Engineer: The target is a Kribbella protein containing a resolvase/invertase-type recombinase catalytic domain. Its sequence: MTSSELYGFLHEDAFTSARQADDARSRMAAFAERWDFRLTKVYAEVGGNASSAFEQLREAVNEHGVPVVVHSAAHLAPYGDVRTILNELEEPSGLPVMASEAY

Our starting nanobody: QVQLQESGGGLVQAGGSLRLSCAVSGSTVSRYAMDWYRQAPGKQRELVASLFINGRTNYADSVKGRFTITRDNAKNTVYLQMNSLKPEDTAVYYCHAVNLRATEEGEGNEYWGQGTQVTVSS

Predicted starting complex, target first:
């Protein structure tokens, strides 16, 4: 059984300008379309110590088993060990966390 | 290092069939979105078939219903079954692998085979 649904995650204030953040969002949408996914929600962290967007992503992934695309793995670094996080987000869907930056 | 090796090309009469193979070494094939491309002399390279990491497939209109892309994880190989071949299918066929996985290391993400010639005669 395959699913076309995909969640996105990015850290908006990791970009040096609003244009770069908009470009990253557009790239993520294009990534989903190119690789046969439907990008149904983008969780965007806008800075600060509150991890509310990441925590919401984690909960939604665990509840719905939807695979994830990040802008880059570096955007996960504020929340802990990146390799551990990538493995945790992969588990519910069985599909690896993908990166739209490389594409 | 990841390498792709195509095989199975050759000369076949119109209406015939061939099965192309793309053996992947240096990595696990299921890690990749896999494509077949072809390029005929004097033409731009075109996408023929895709097997996405979500398991879904897509085909160029010109081959839909005649070509099938599949994967055998145990043999670490992707196949292109080509039936009802036409002279217009004559081309060099290339296997293409894309690693979509997020990594901290920033691994290389796109690999091409060297191609295998398919020639369809009437």
């Amino acid at each position: 059984m395959t699913s076309s649904e995909l969640y996105g995650f990015l850290h908006e204030d990791a970009f040096t300008s609003a244009r770069q953040a908009d470009d990253a969002r557009s790239r993520m949408a294009a990534f989903a379309e190119r690789w046969d996914f439907r990008l149904t929600k983008v969780y965007a962290e806008v800075g600060g110590n509150a991890s509310s967007a990441f925590e919401q992503l984690r909960e939604a992934v665990n509840e719905h088993g939807v695979p994830v695309v990040v802008h880059s793995a570096a955007h996960l670094a504020p929340y802990g060990d990146v390799r551990t996080i990538l493995n945790e987000l992969e588990e519910p869907s069985g599909l690896p966390v993908m990166a739209s930056e490389a594409y | 290092q990841v390498q792709l090796q195509e095989s199975g090309g050759g000369l076949v009469q119109a209406g015939g069939s061939l099965r192309l193979s793309c053996a992947v070494s240096g990595s696990t094939v299921s890690r990749y979105a896999m494509d077949w491309y072809r390029q005929a002399p004097g033409k731009q390279r075109e996408l023929v078939a895709s097997l996405f990491i979500n398991g879904r497939t897509n085909y160029a209109d010109s081959v839909k219903g005649r070509f099938t892309i599949t994967r055998d994880n145990a043999k670490n190989t992707v196949y292109l079954q080509m039936n009802s071949l036409k002279p217009e299918d004559t081309a060099v066929y290339y296997c293409h692998a894309v690693n979509l996985r997020a990594t901290e290391e920033g691994e290389g993400n796109e690999y091409w085979g060297q191609g295998t010639q398919v020639t369809v005669s009437s």

Where is the site?

Analyst: It spans a hydrophobic patch, including target Phe31, Trp35, Phe37 and Met98, plus the acidic Asp36 and Glu90. Numbering is sequential along each chain, not antibody-style. All structures and outcomes here are computed, not measured.

Engineer: The first round changes binder Arg101 to Leu and Glu104 to Arg, in CDR3. How does that stack up against the start?

Analyst: Behind it in predicted binding. Leu101 still touches target Pro96 but cannot keep the salt bridge to Glu90, and Arg104 leaves target Val82. The start remains our baseline.

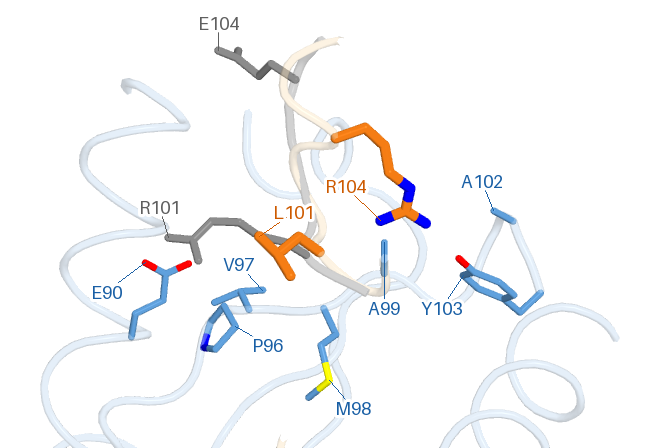
Arg101 to Leu and Glu104 to Arg, old side chains gray and new orange, with target Glu90, Pro96 and Tyr103 in blue. Only one of the repeated predictions is pictured each time, with dashes for its possible hydrogen bonds; the discussion ignores those that don't recur across predictions.

Engineer: Do Phe52 to Asp, Asn54 to His and Arg56 to Lys, in CDR2, gain affinity?

Analyst: No, predicted affinity falls sharply, and no reliable pose emerges. All three originals contact target Asp36, which might repel Asp52.

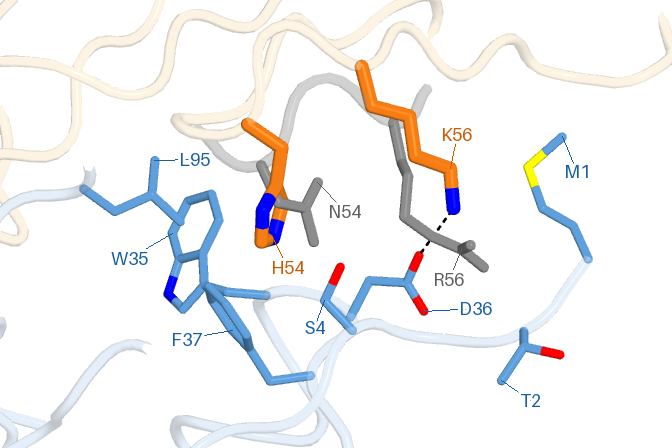
Asn54 to His and Arg56 to Lys, with target Trp35, Asp36 and Phe37.

Engineer: If built, would a variant with Val29 to Ile in CDR1, plus Val98 to Pro and Leu100 to Ile in CDR3, beat the baseline?

Analyst: Probably not; it is expected to fall short. Both CDR3 positions lose target Tyr103, and Ile100 also loses target Met98, suggesting a poorer hydrophobic fit. Position 29 makes no lasting contact either way.

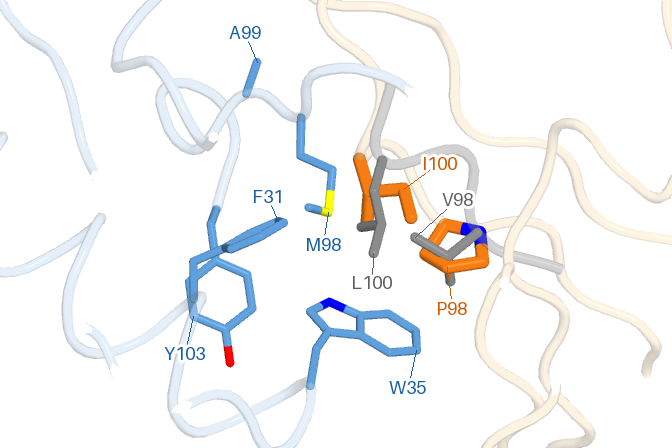
Leu100 to Ile and Val98 to Pro, with target Trp35, Met98 and Tyr103.

Engineer: Describe binding with Phe52 to Asp plus CDR3's Ala102 to Glu and Asn109 to Gln.

Analyst: Predicted to be far weaker, with no dependable placement. Binder Phe52 normally meets target Trp35, and binder Ala102 meets target Val97, Met98 and Ala99. Burying charges there is probably costly.

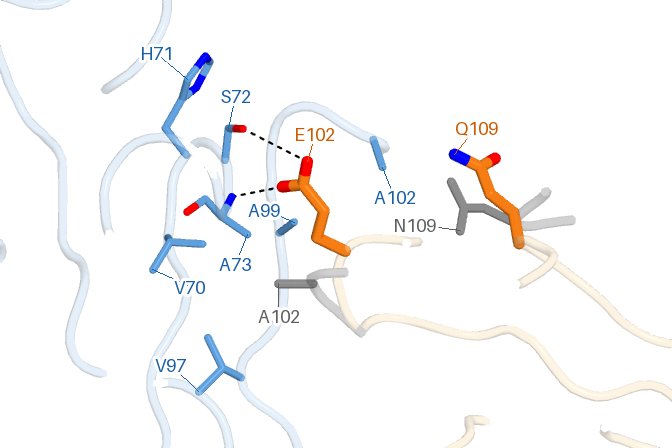
Ala102 to Glu and Asn109 to Gln, with target Val97, Ala99 and Ala102.

Engineer: Would Arg101 to Glu and Glu110 to Arg, in CDR3, leave binding unaffected?

Analyst: No, modelled binding drops steeply and the pose is uncertain. An acid replaces the partner of target Glu90, plausibly turning attraction into repulsion. Binder Glu110 has no stable contact to lose.

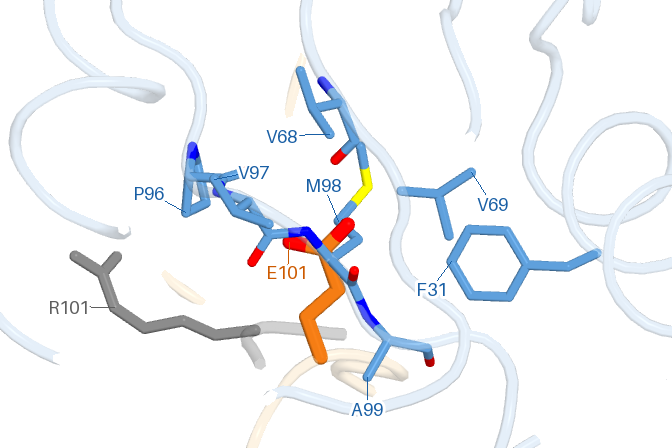
Arg101 to Glu, overlaid on the earlier pose, with target Pro96, Val97 and Met98.

Engineer: How do Arg56 to Phe, Leu100 to Ile and Arg101 to Lys compare with the baseline?

Analyst: Far behind, by prediction. The salt bridges to target Asp36 and Glu90 vanish, and Ile100 loses target Tyr103. Lysine keeps the charge, so arginine's reach may matter.

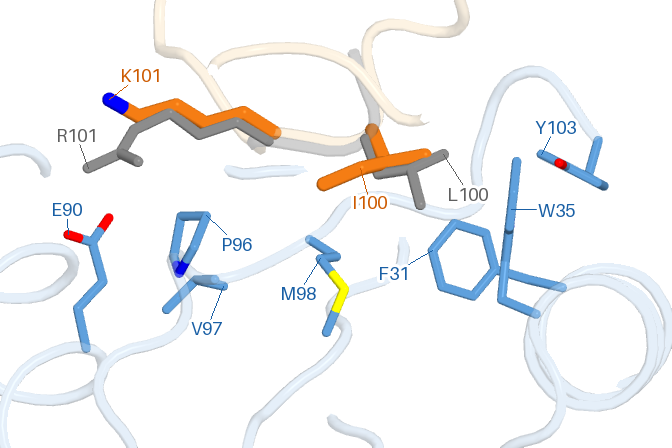
Leu100 to Ile and Arg101 to Lys, with target Trp35, Glu90 and Tyr103.

Engineer: Is affinity improved by CDR1's Ala33 to Met, with Arg56 to Leu and Arg101 to Glu?

Analyst: No, computed affinity is much lower, without a trustworthy pose. Both salt-bridging arginines are gone, and methionine may crowd target Trp35, where alanine rests.

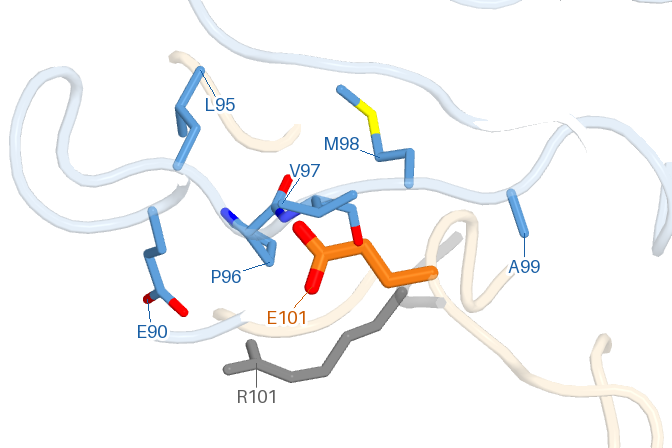
Arg101 to Glu, overlaid on the earlier pose, with target Glu90 and Pro96.

Engineer: Would Asn54 to Gln, Gly55 to Ala and Arg56 to Pro outdo the baseline?

Analyst: Probably not; they are predicted to fall far short. CDR2 loses its hydrogen bond and salt bridge to target Asp36, and Gln54 only grazes target Leu95. Removing glycine and adding proline may reshape the loop.

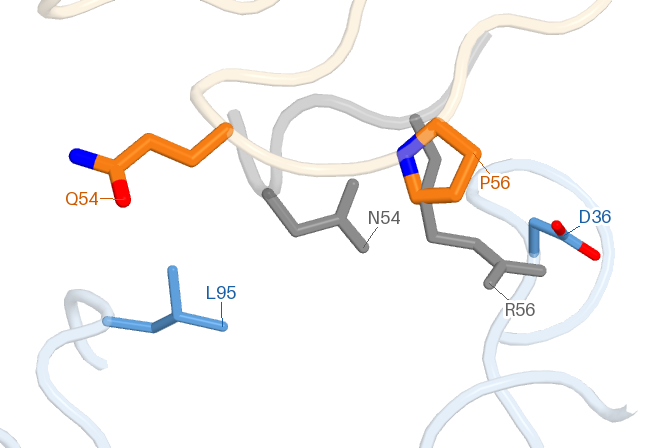
Asn54 to Gln and Arg56 to Pro, the old binder overlaid on the new pose, with target Asp36 and Leu95.

Engineer: How does the nanobody bind with Thr103 to Ser and Asn109 to Arg, in CDR3?

Analyst: More tightly, by prediction, so this becomes the baseline. Where Asn109 merely brushes target Ala102, Arg109 lies against target Tyr103 and hydrogen-bonds to it through its own backbone. Binder position 103 stays marginal, and Glu104 loses target Val82. The added packing may help, though neither mutation is isolated.

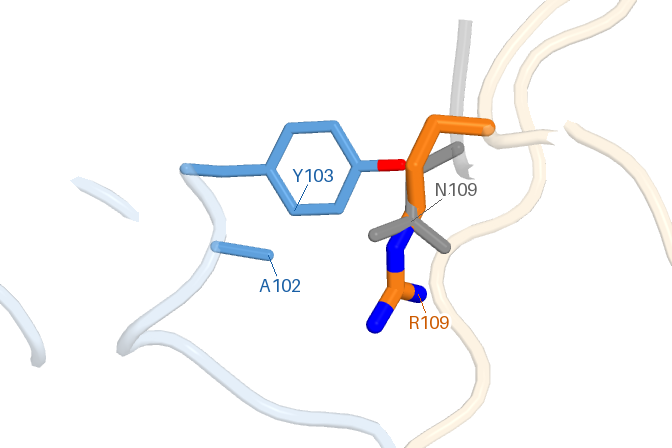
Asn109 to Arg, with target Ala102 and Tyr103.

Engineer: Is binding unchanged by Ser30 to Arg and Ala33 to Pro in CDR1, with Ile53 to Leu in CDR2?

Analyst: No, predicted binding rises, and all three carry forward. Unlike serine, Arg30 reaches the target, hydrogen-bonding to the backbone of Ser93 and Gly94. Pro33 keeps target Trp35, Leu53 adds target Leu95, and binder Arg31 gains a salt bridge to target Glu90. The broader interface may explain the gain.

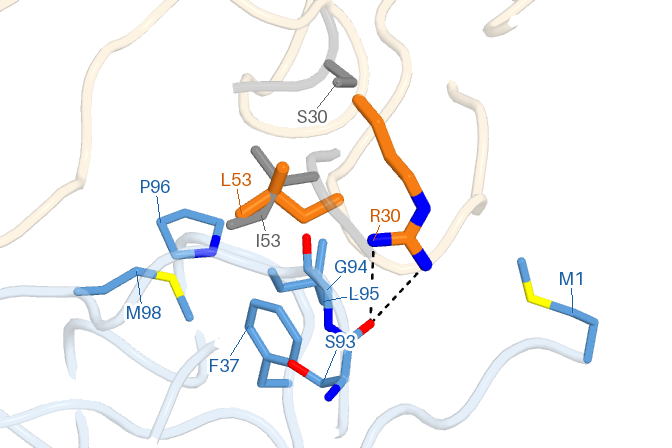
Ile53 to Leu and Ser30 to Arg, with target Phe37, Ser93, Gly94 and Leu95.

Engineer: Where do Asn54 to Asp and Val98 to Ile stand against that baseline?

Analyst: Behind it in modelled binding. Asn54's hydrogen bonds to target Asp36 give way to neighboring negative charges, which likely repel. Ile98 keeps valine's partners.

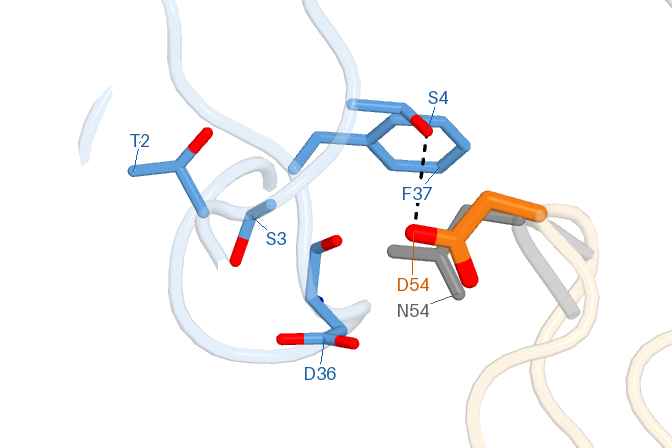
Asn54 to Asp, with target Ser4, Asp36 and Phe37.

Engineer: Do Phe52 to Leu and CDR3's Gly108 to Pro raise affinity?

Analyst: Yes, predicted affinity improves, giving a new baseline. Leu52 keeps target Trp35 but leaves Asp36, and binder Glu105 gains a salt bridge to target Arg83. Position 108 still has no persistent contact; proline might stiffen the loop, but the credit cannot be divided.

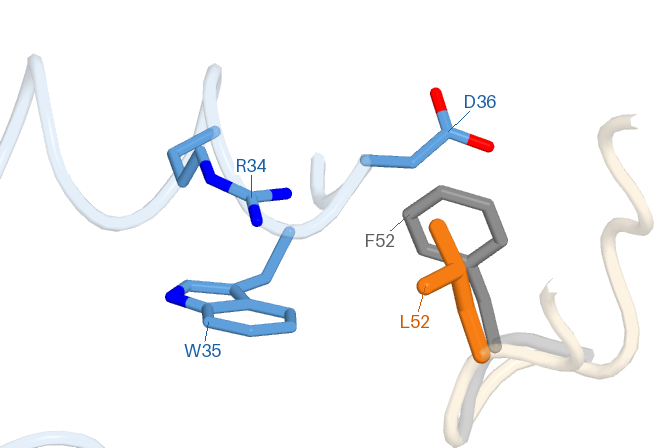
Phe52 to Leu, with target Arg34, Trp35 and Asp36.

Engineer: Would a binder with Asn54 to His and Ala102 to Asp win its round?

Analyst: Probably not; weaker binding is expected. His54 keeps the hydrogen bond to target Asp36's backbone but loses the one to its side chain. Asp102 loses backbone pairing with target Val97 and sits near target Glu101, probably an unfavorable meeting of acids.

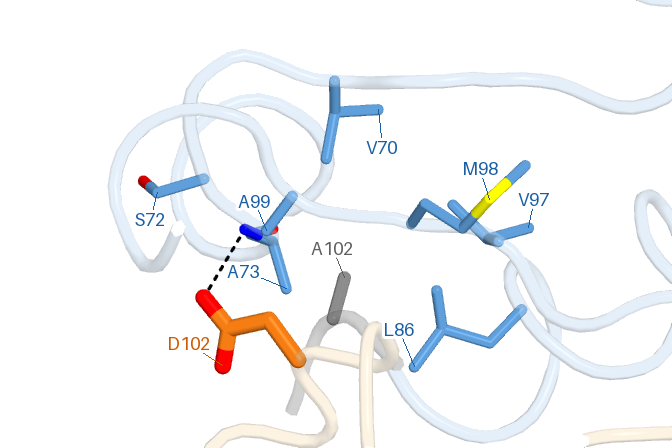
Ala102 to Asp, with target Ala73, Val97 and Ala99.

Engineer: Describe binding after Leu53 to Tyr and Asn54 to Pro.

Analyst: Much weaker, by prediction. Tyr53 loses target Pro96 and Met98, perhaps fitting less well than leucine. Proline cannot donate hydrogen bonds, and those to target Asp36 disappear.

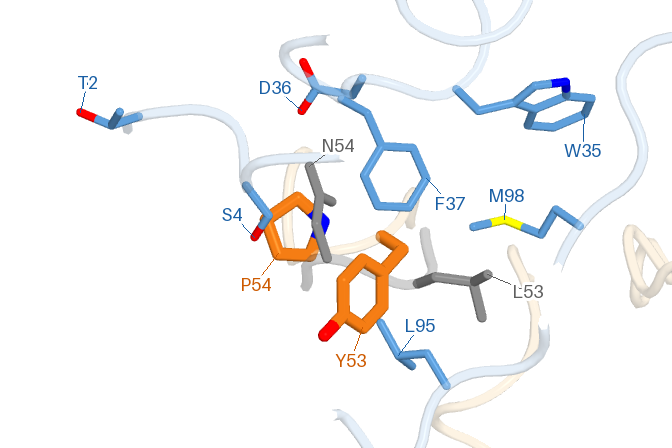
Leu53 to Tyr and Asn54 to Pro, with target Asp36, Phe37 and Met98.

Engineer: Would Leu52 to Glu and Ser103 to Ala leave binding as it is?

Analyst: No, computed binding drops heavily. Glu52 scarcely meets target Trp35, whose ring likely prefers a nonpolar partner. Ala103 remains peripheral, while CDR3 loses contacts with target Val82 and Arg83.

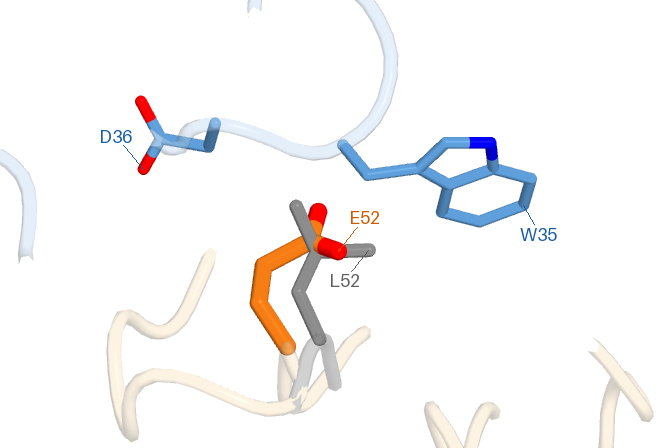
Leu52 to Glu, with target Trp35 and Asp36.

Engineer: How do Arg30 to Pro and Pro33 to Trp stack up?

Analyst: Far behind in predicted binding. Pro30 loses the hydrogen bond to target Gly94. Trp33 touches target Trp35 but binder Leu52 no longer does, suggesting crowding.

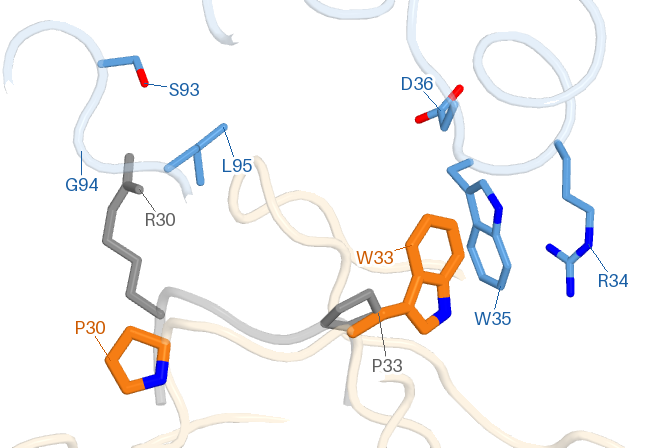
Pro33 to Trp and Arg30 to Pro, with target Trp35, Gly94 and Leu95.

Engineer: Which design is best overall?

Analyst: The one carrying Ser30 to Arg, Ala33 to Pro, Phe52 to Leu, Ile53 to Leu, Thr103 to Ser, Gly108 to Pro and Asn109 to Arg. It is predicted to bind far better than the start, with a confidently modelled interface.

Its sequence: QVQLQESGGGLVQAGGSLRLSCAVSGSTVRRYPMDWYRQAPGKQRELVASLLLNGRTNYADSVKGRFTITRDNAKNTVYLQMNSLKPEDTAVYYCHAVNLRASEEGEPREYWGQGTQVTVSS

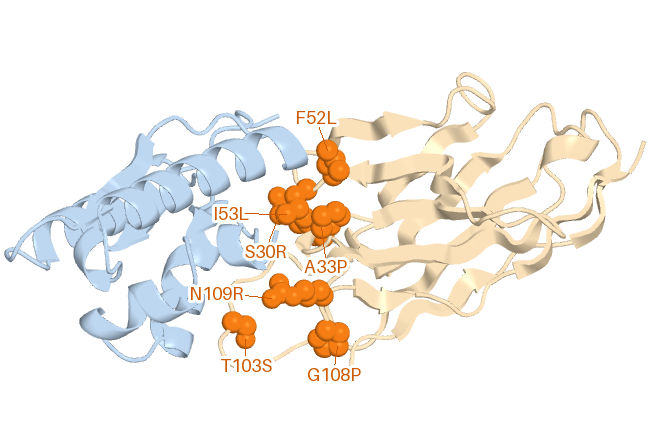
The final complex, target pale blue and binder pale orange, with side chains that differ from the start as orange spheres.

Engineer: So what does this target want from a binder?

Analyst: The predictions favor a nonpolar center: binder Pro33, Leu52, Val98 and Leu100 around target Trp35, and Leu53 against target Phe37, Leu95, Pro96 and Met98. Binder Leu100 and the small Ala102 pair their backbones with target Ala99 and Val97.

Around that, they favor matched polar partners: binder Asn54 and Arg56 for target Asp36, Arg31 and Arg101 for target Glu90, and Glu105 for target Arg83. Long arginines at binder positions 30 and 109 reach the target's backbone.

They disfavor acids at binder positions 52, 54, 101 and 102, bulk at 33, and replacing Asn54, Arg56, Leu100 or Arg101, even with similar residues. Every round combines mutations, so each of these preferences is an inference.